Shaping a minibinder against an actinomycete hydroxylase

A phenylalanine on one of the target's helices was the landmark of this site on a hydroxylase from Actinomycetes. Leucines, alanines and a second phenylalanine lay nearby, along with a glutamine and several acidic residues. All structures and binding outcomes described here were computed, and none was checked by experiment.

Target sequence: MSEQAQAPGITDEHPGVSALLAVLAYGELAAFERLAKESEMAPDLRGRIAVGSMAATQMRNFEKLAAELESRGQDVVEATAPFQPVISRYHARTTPRNWNEALVKAYIGDGLAADFYSEIARALPDEASAAVSEVLADTSESDFVVQRVRDAITANPALRSPLTLWGRRLLSDAITQAQEVLATRDELSALIFESSADLPGIAQFFESLQTRHAERMATLGLG

Starting binder sequence, 90 residues: GEEKIRKKIEELLKEFPGVSVEEVVREVVEFLSRYPEDLPPEIVAAVTRLSVPGLKESASARIEVEDLRILFFIDGKTGTVDLVVARRRR

Backbone model:
Amino acid sequence: MSEQAQAPGITDEHPGVSALLAVLAYGELAAFERLAKESEMAPDLRGRIAVGSMAATQMRNFEKLAAELESRGQDVVEATAPFQPVISRYHARTTPRNWNEALVKAYIGDGLAADFYSEIARALPDEASAAVSEVLADTSESDFVVQRVRDAITANPALRSPLTLWGRRLLSDAITQAQEVLATRDELSALIFESSADLPGIAQFFESLQTRHAERMATLGLG
Amino acid sequence: GEEKIRKKIEELLKEFPGVSVEEVVREVVEFLSRYPEDLPPEIVAAVTRLSVPGLKESASARIEVEDLRILFFIDGKTGTVDLVVARRRR
Repeated sequence: MSEQAQAPGITDEHPGVSALLAVLAYGELAAFERLAKESEMAPDLRGRIAVGSMAATQMRNFEKLAAELESRGQDVVEATAPFQPVISRYHARTTPRNWNEALVKAYIGDGLAADFYSEIARALPDEASAAVSEVLADTSESDFVVQRVRDAITANPALRSPLTLWGRRLLSDAITQAQEVLATRDELSALIFESSADLPGIAQFFESLQTRHAERMATLGLG
Repeated sequence: GEEKIRKKIEELLKEFPGVSVEEVVREVVEFLSRYPEDLPPEIVAAVTRLSVPGLKESASARIEVEDLRILFFIDGKTGTVDLVVARRRR
């Protein structure tokens, strides 16, 4: 049996593993807060419940990641605090002005988070990877959001152009946020650059984000 | 200072000859001029996009020099480099 020797991988003790879990955890908490606030924009109770349910999912995901941090001896507040400025800035720059923008951000944000979680899970040691993989979800609320956006465009085609521009801005700001997060902590930068024997790995991931984003935009009926 | 930073950038960019050392150094110096101390709470890093026609492969790289971290994210499809400059936190 031939098994190719692999360079020593990232261990559970690498300080970047906890930092990565912490930034993901704070991301979930921040998303919960924004979705809960944005549910107030809903024009009807069904919409409010749907976006509220999405918010509740984000809070459950935070709880799972926080539990993983605590099982590693980390204080959740201290571990996540360093990421508050960069993630708060992203949400400030991407504050929806209306219900349709809130729906688009909810769908796109969920998709981008899923892409990051999938890539991160592949780079992490087994236990941390399992914790990250548990928060990956594609829910029935995504179908609801897609249908509401498509219905809005059908009822008023003039919405397509500004919502398309909005979606492009969401991707651009999310990439900037990811780059800023990598710069935030030495241990995070070390983890990400050391976990790749091939420097194109993270750059290729950013390319794949643009492709997946285009697919999500098309699903929403946007260009 | 600047000379040490320049040398590190020159060494890395031997692998990426299409990327202008002078443009990168200028952006780092401008960052240091705008943020001579710790970054303000609302600024974590400065991100600048440079156009580099002729780049064909995507890559990423990291330089750490003195109290700076400099990240490069190279997109070969668009021929661009995202330059991320940050100070290490205290």

The binder met the target's helices mainly through its β-strands. Its Ser60, Arg62, Leu71 and Phe73 gathered around the landmark, target Phe193. Each candidate was made from, and compared with, the working design, meaning the best design up to that point.

Candidate 1. With Glu64Ala/Asp82Glu, predicted affinity fell sharply. Binder Asp82, on strand 4, had hydrogen-bonded to target Gln179, while Glu64, on strand 2, had only grazed target Ser189. The candidate could not be placed reliably on the target. A longer side chain at 82 may have spoiled the hydrogen bond, but the two substitutions were not separated.

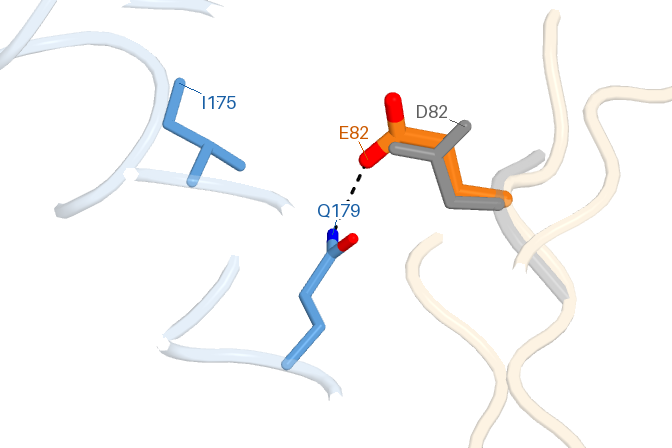
Asp82Glu beside target Ile175 and Gln179, with the old side chain gray, the new one orange and target residues blue. Throughout, dashed lines are the polar contacts of just the one model drawn; a bond that most other predictions lack is treated as absent in the text.

Candidate 2. Leu71Gln made the modelled interaction much weaker. From strand 3, the leucine had rested against target Leu182, Ala183 and Phe193, and no dependable binding arrangement emerged with glutamine. Burying an amide among nonpolar side chains probably cost hydration without supplying hydrogen bonds in return.

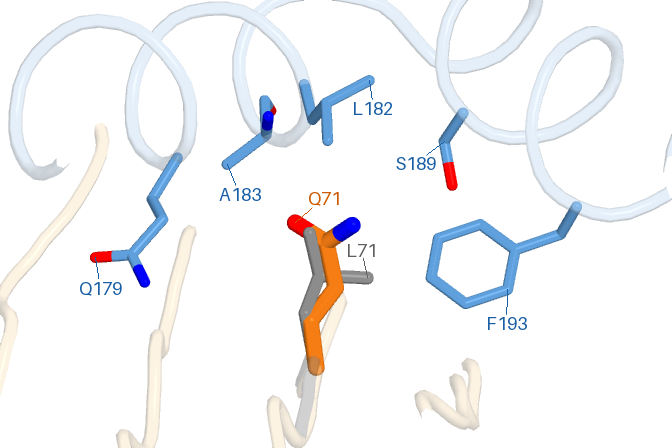
Leu71Gln, overlaid on the earlier pose, near target Leu182, Ala183 and Phe193.

Candidate 3. Arg88Asn left predicted affinity about the same. Both side chains at this binder loop position only brushed target Asp186, so the positive charge apparently contributed little. The starting sequence remained the working design.

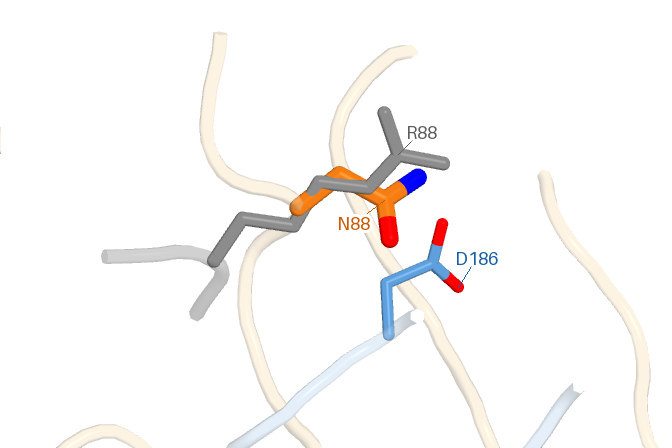
Arg88Asn near target Asp186.

Candidate 4. The modelled interaction after Arg62His/Gly76Tyr was weaker. Binder Arg62, on strand 2, had hydrogen-bonded to target Ser189 and leaned on Phe193, while loop residue Gly76 had scarcely reached target Glu207. The new contacts were uncertain. Histidine's shorter reach or tyrosine's bulk in the loop could each have been responsible.

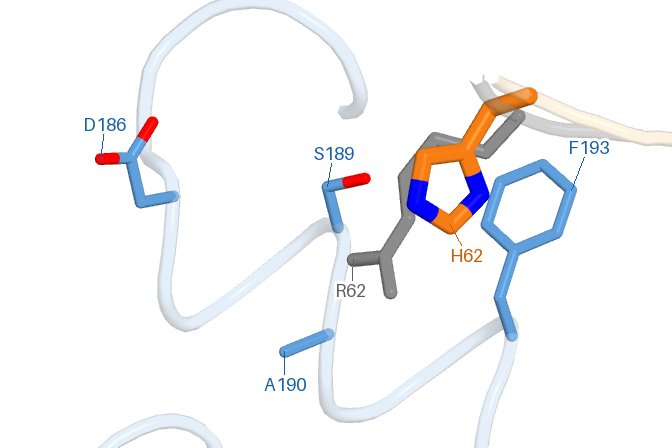
Arg62His, overlaid on the earlier pose, near target Ser189 and Phe193.

Candidate 5. Under Ile43Gln/Val47Arg, predicted affinity held roughly steady. Binder loop position 43 gave up a marginal contact with target Arg89. On strand 1, Arg47 hydrogen-bonded to target Thr176 and Gln179, which valine had hardly reached, and binder Arg62 gained contact with target Ala190. The new bonds may only have repaid the cost of desolvating and ordering an arginine. Neither substitution was kept.

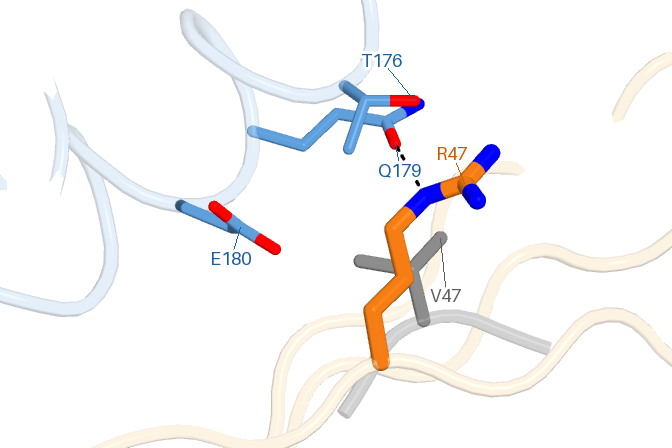
Val47Arg beside target Thr176, Gln179 and Glu180.

Candidate 6. Ser60Phe brought a steep fall in predicted affinity. The small serine on strand 2 had sat directly against target Phe193. No trustworthy complex was obtained with phenylalanine, suggesting that its ring was too large for the space, despite the nonpolar surroundings.

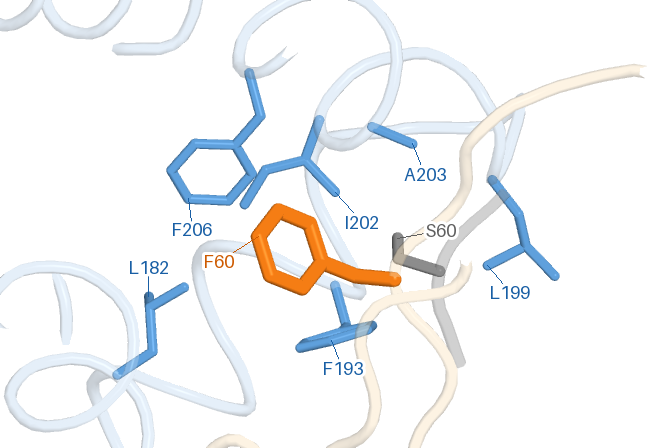
Ser60Phe, overlaid on the earlier pose, among target Phe193, Leu199, Ile202 and Phe206.

Candidate 7. Arg62Phe/Leu71Met left the modelled interaction about as strong as before and was not carried forward. Binder Met71 preserved leucine's contacts with target Leu182, Ala183 and Phe193. Binder Phe62 stayed against Phe193 but lost the hydrogen bond to target Ser189. That bond seemed dispensable, at least in this pairing.

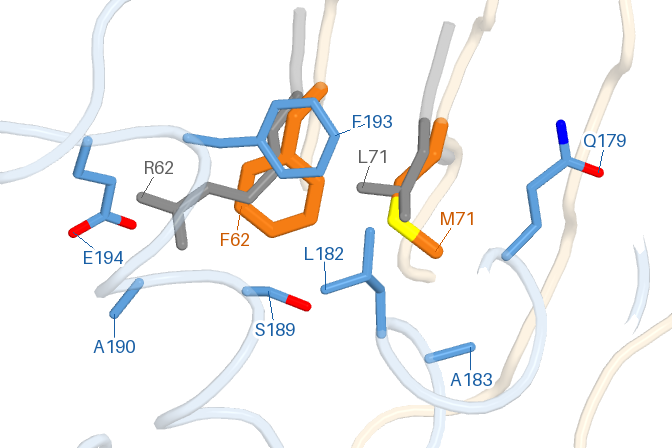
Arg62Phe/Leu71Met around target Leu182, Ala183, Ser189 and Phe193.

Candidate 8. Val44Asp hardly shifted predicted affinity. This binder loop residue exchanged contact with target Val86 for a salt bridge to Arg89 and contact with Thr184. Because water competes for charged groups, the ion pair may have been worth no more than the packing it replaced. The working design kept valine.

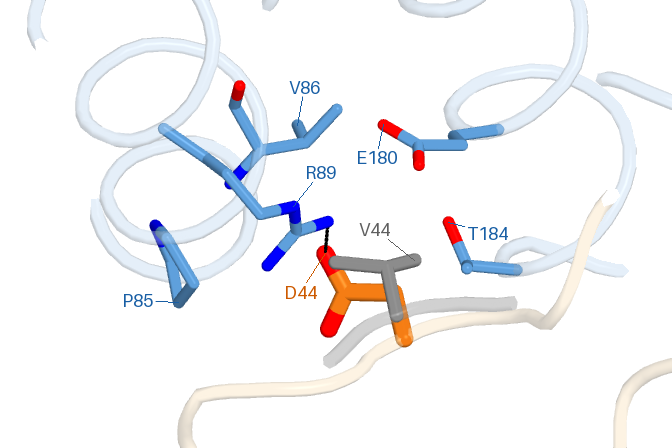
Val44Asp near target Val86, Arg89 and Thr184.

Candidate 9. With Phe73Ile, the modelled interaction got far weaker. The ring on strand 3 had spanned target Gln179, Leu182, Phe193 and Phe206. The candidate's placement was unresolved, but a shorter, branched side chain plausibly could not cover the same surface.

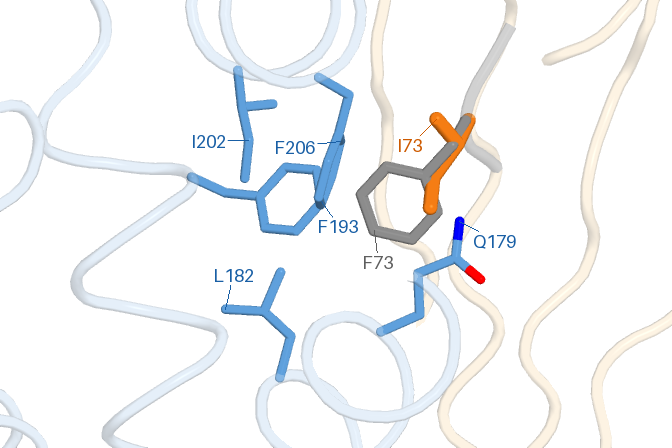
Phe73Ile, overlaid on the earlier pose, facing target Leu182, Phe193 and Phe206.

Candidate 10. Predicted affinity for Leu71Ile/Asp82Asn was essentially unchanged, and the pair was set aside. Binder Ile71 retained target Ala183 and Phe193 but lost Leu182. Binder Asn82 still hydrogen-bonded to target Gln179, suggesting that length and bonding ability mattered more there than charge. Elsewhere, binder Val84 gained contact with target Ala183, and binder Arg62 lost its packing against target Ser189.

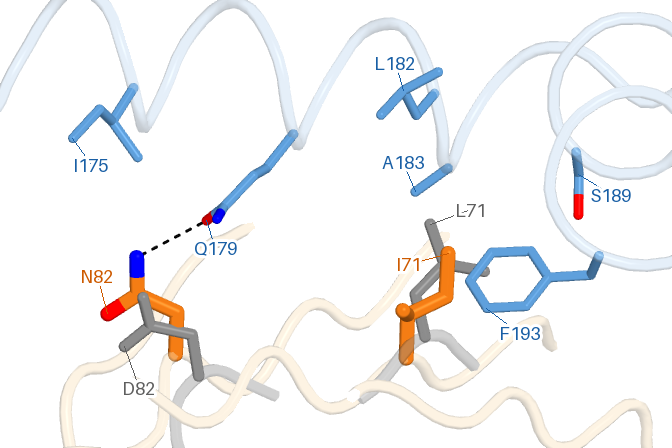
Leu71Ile/Asp82Asn beside target Gln179, Ala183 and Phe193.

Candidate 11. Val44Ile/Gly76Pro weakened the modelled interaction. These binder loop residues had, respectively, touched target Val86 and skimmed target Glu207, and their new contacts could not be established. Isoleucine was the milder change, and both candidates replacing Gly76 had now lost ground. The loop may have needed glycine's backbone freedom, although neither candidate isolated that effect.

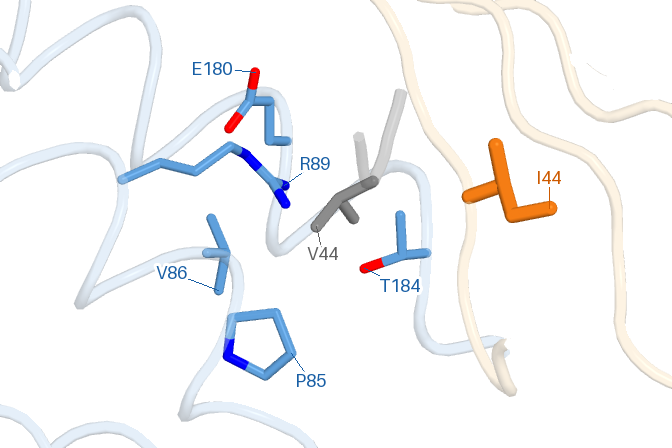
Val44Ile near target Val86, Arg89 and Thr184.

Candidate 12. After Ser60Asp, predicted affinity fell a long way. Serine had fitted against target Phe193, whereas aspartate yielded no credible bound structure. A charge was probably costly to bury beside that ring and target Leu199 and Ile202.

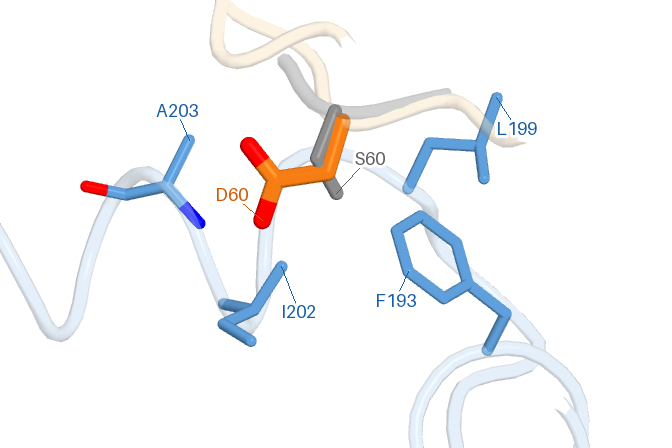
Ser60Asp, overlaid on the earlier pose, near target Phe193, Leu199 and Ile202.

Candidate 13. Phe73Met produced a much weaker modelled interaction. The ring's contacts with target Gln179, Leu182, Phe193 and Phe206 gave way to an uncertain arrangement. Since flexible methionine fared as poorly as branched isoleucine, the position appeared to need a broad aromatic face as well as hydrophobicity.

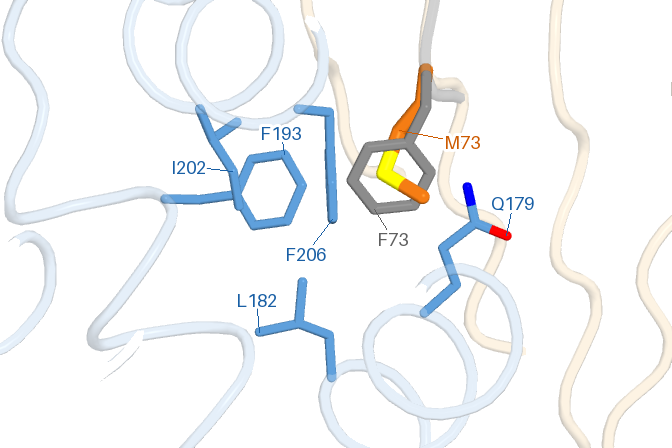
Phe73Met, overlaid on the earlier pose, facing target Leu182, Phe193 and Phe206.

Candidate 14. With Ser60Pro, predicted affinity fell heavily. Serine's contact with target Phe193 had no reliable counterpart in the new model. Proline lacks a backbone amide hydrogen and restricts the chain's angles, so it may have distorted strand 2 itself.

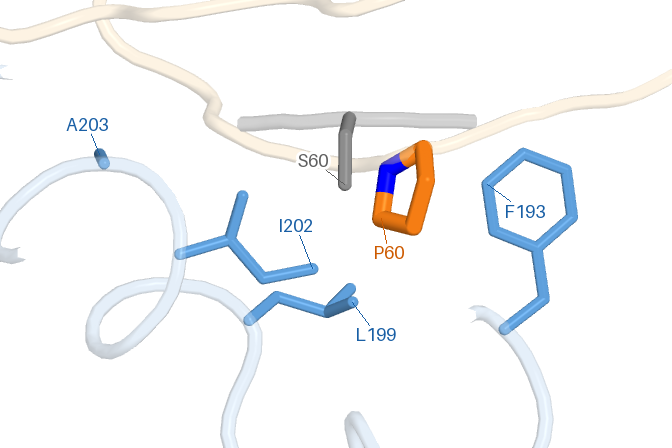
Ser60Pro beside target Phe193, Leu199 and Ile202.

Candidate 15. Arg69Phe/Leu71Trp greatly weakened the modelled interaction. On strand 3, binder Arg69 had formed a salt bridge with target Asp186 and a hydrogen bond to the backbone of Ala183. Phenylalanine's side chain could supply neither, and tryptophan may have overfilled leucine's place against target Leu182, Ala183 and Phe193. With no settled complex and two simultaneous changes, the blame could not be divided.

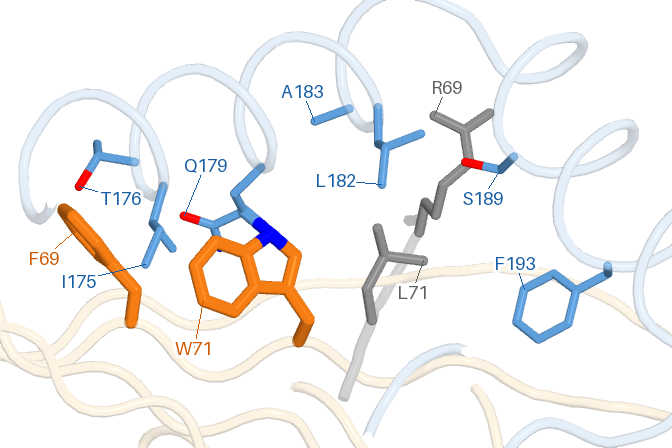
Arg69Phe/Leu71Trp near target Leu182, Ala183, Ser189 and Phe193.

Candidate 16. For Ser58Met, the fall in predicted affinity was large. This binder loop serine had nestled against target Ala203 and hydrogen-bonded to Glu207. Methionine removed the hydroxyl and added bulk. Either might have mattered, as its own contacts remained undetermined.

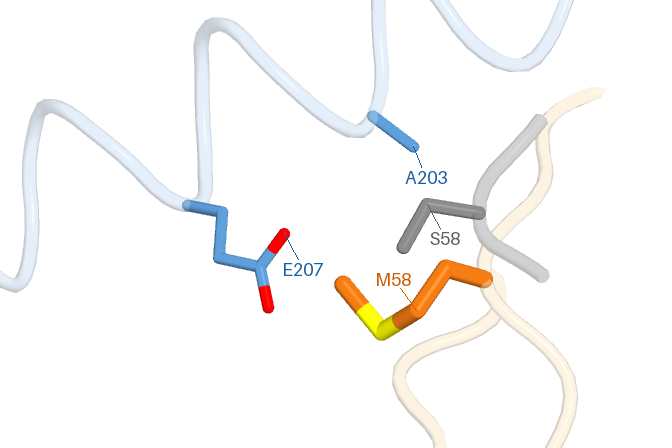
Ser58Met beside target Ala203 and Glu207.

Candidate 17. With Ile74Phe, predicted affinity rose, and this candidate replaced the starting sequence as the working design. The strand 3 residue had only slight contact with target Ala203 before and after, while binder Arg62 lost its packing against target Ser189. The contacts did not explain the gain.

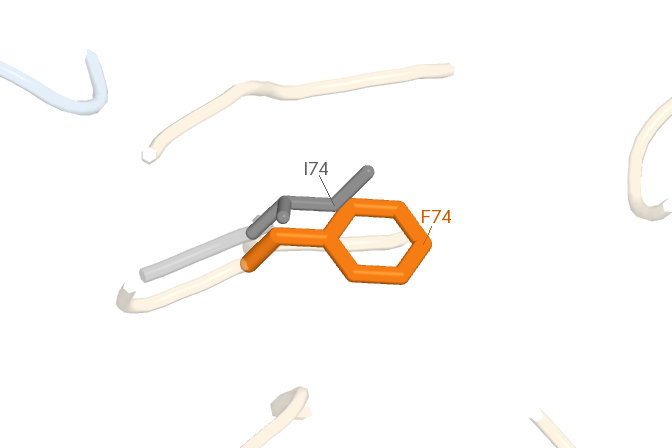
Ile74Phe, with no target residue close enough to be drawn.

Candidate 18. Ser60Val/Asp75Tyr, added to Ile74Phe, made the modelled interaction far stronger and was kept. Binder Val60 retained target Phe193 and also reached Leu199 and Ile202, plausibly because valine is compact, nonpolar and well suited to strands. On strand 3, Asp75 had placed a negative charge near target Glu207. Tyr75 removed that likely repulsion, lay against target Ala203, Phe206 and Glu207, and hydrogen-bonded to Gln179. The backbones of binder Gly76 and Lys77 also gained hydrogen bonds to Glu207. In exchange, binder Phe73 lost contact with target Phe193 and Ile202, and binder Arg69 lost packing against target Asp186 while keeping the salt bridge. Neither substitution was tried alone, so the credit belonged to the pair.

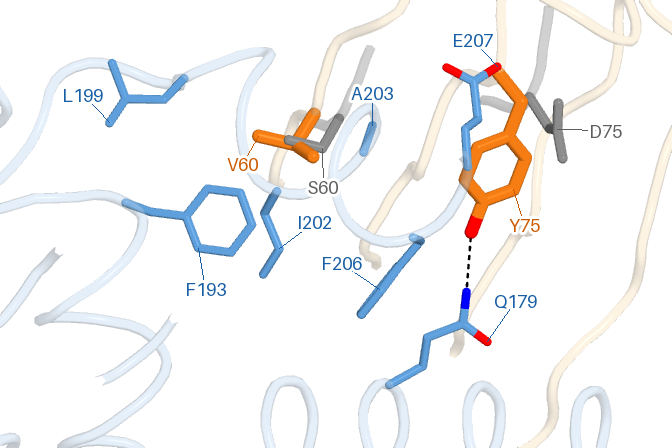
Ser60Val/Asp75Tyr among target Gln179, Phe193, Leu199, Ile202, Phe206 and Glu207.

The best design overall carried Ser60Val/Ile74Phe/Asp75Tyr, with a confidently modelled interface and predicted affinity far above that of the start.

Final binder sequence: GEEKIRKKIEELLKEFPGVSVEEVVREVVEFLSRYPEDLPPEIVAAVTRLSVPGLKESAVARIEVEDLRILFFFYGKTGTVDLVVARRRR

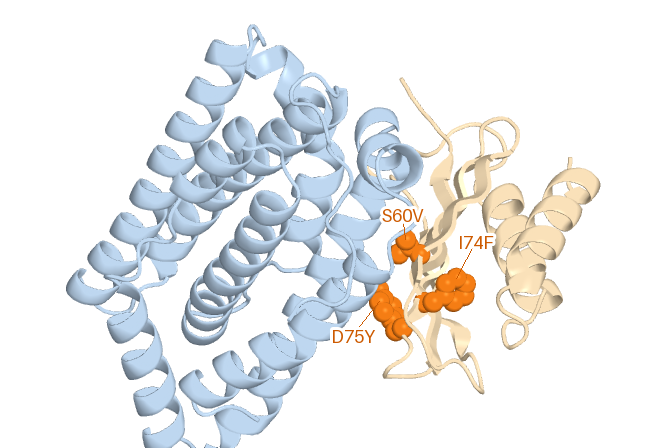
The whole final complex, with the target pale blue, the binder pale orange and the side chains of Ser60Val/Ile74Phe/Asp75Tyr as orange spheres.

Against this target, the predictions favored a closely fitted nonpolar center formed by binder positions 60, 71, 73 and 75. That meant compact valine at 60 together with tyrosine at 75, phenylalanine at 73, and a medium-sized hydrophobic residue at 71, where methionine and isoleucine were tolerated in paired substitutions. Phenylalanine at 74 also helped, for unclear reasons. Around the center, the favored design retained polar links from binder Ser58 to target Glu207, binder Arg69 to target Asp186 and binder Asp82 to target Gln179, plus glycine at 76. Extra polar contacts from positions 44 and 47 brought no evident benefit. The predictions argued against a large ring, a negative charge or proline at 60, glutamine at 71, nonaromatic replacements at 73, methionine at 58 and, less directly, an acidic side chain facing target Glu207.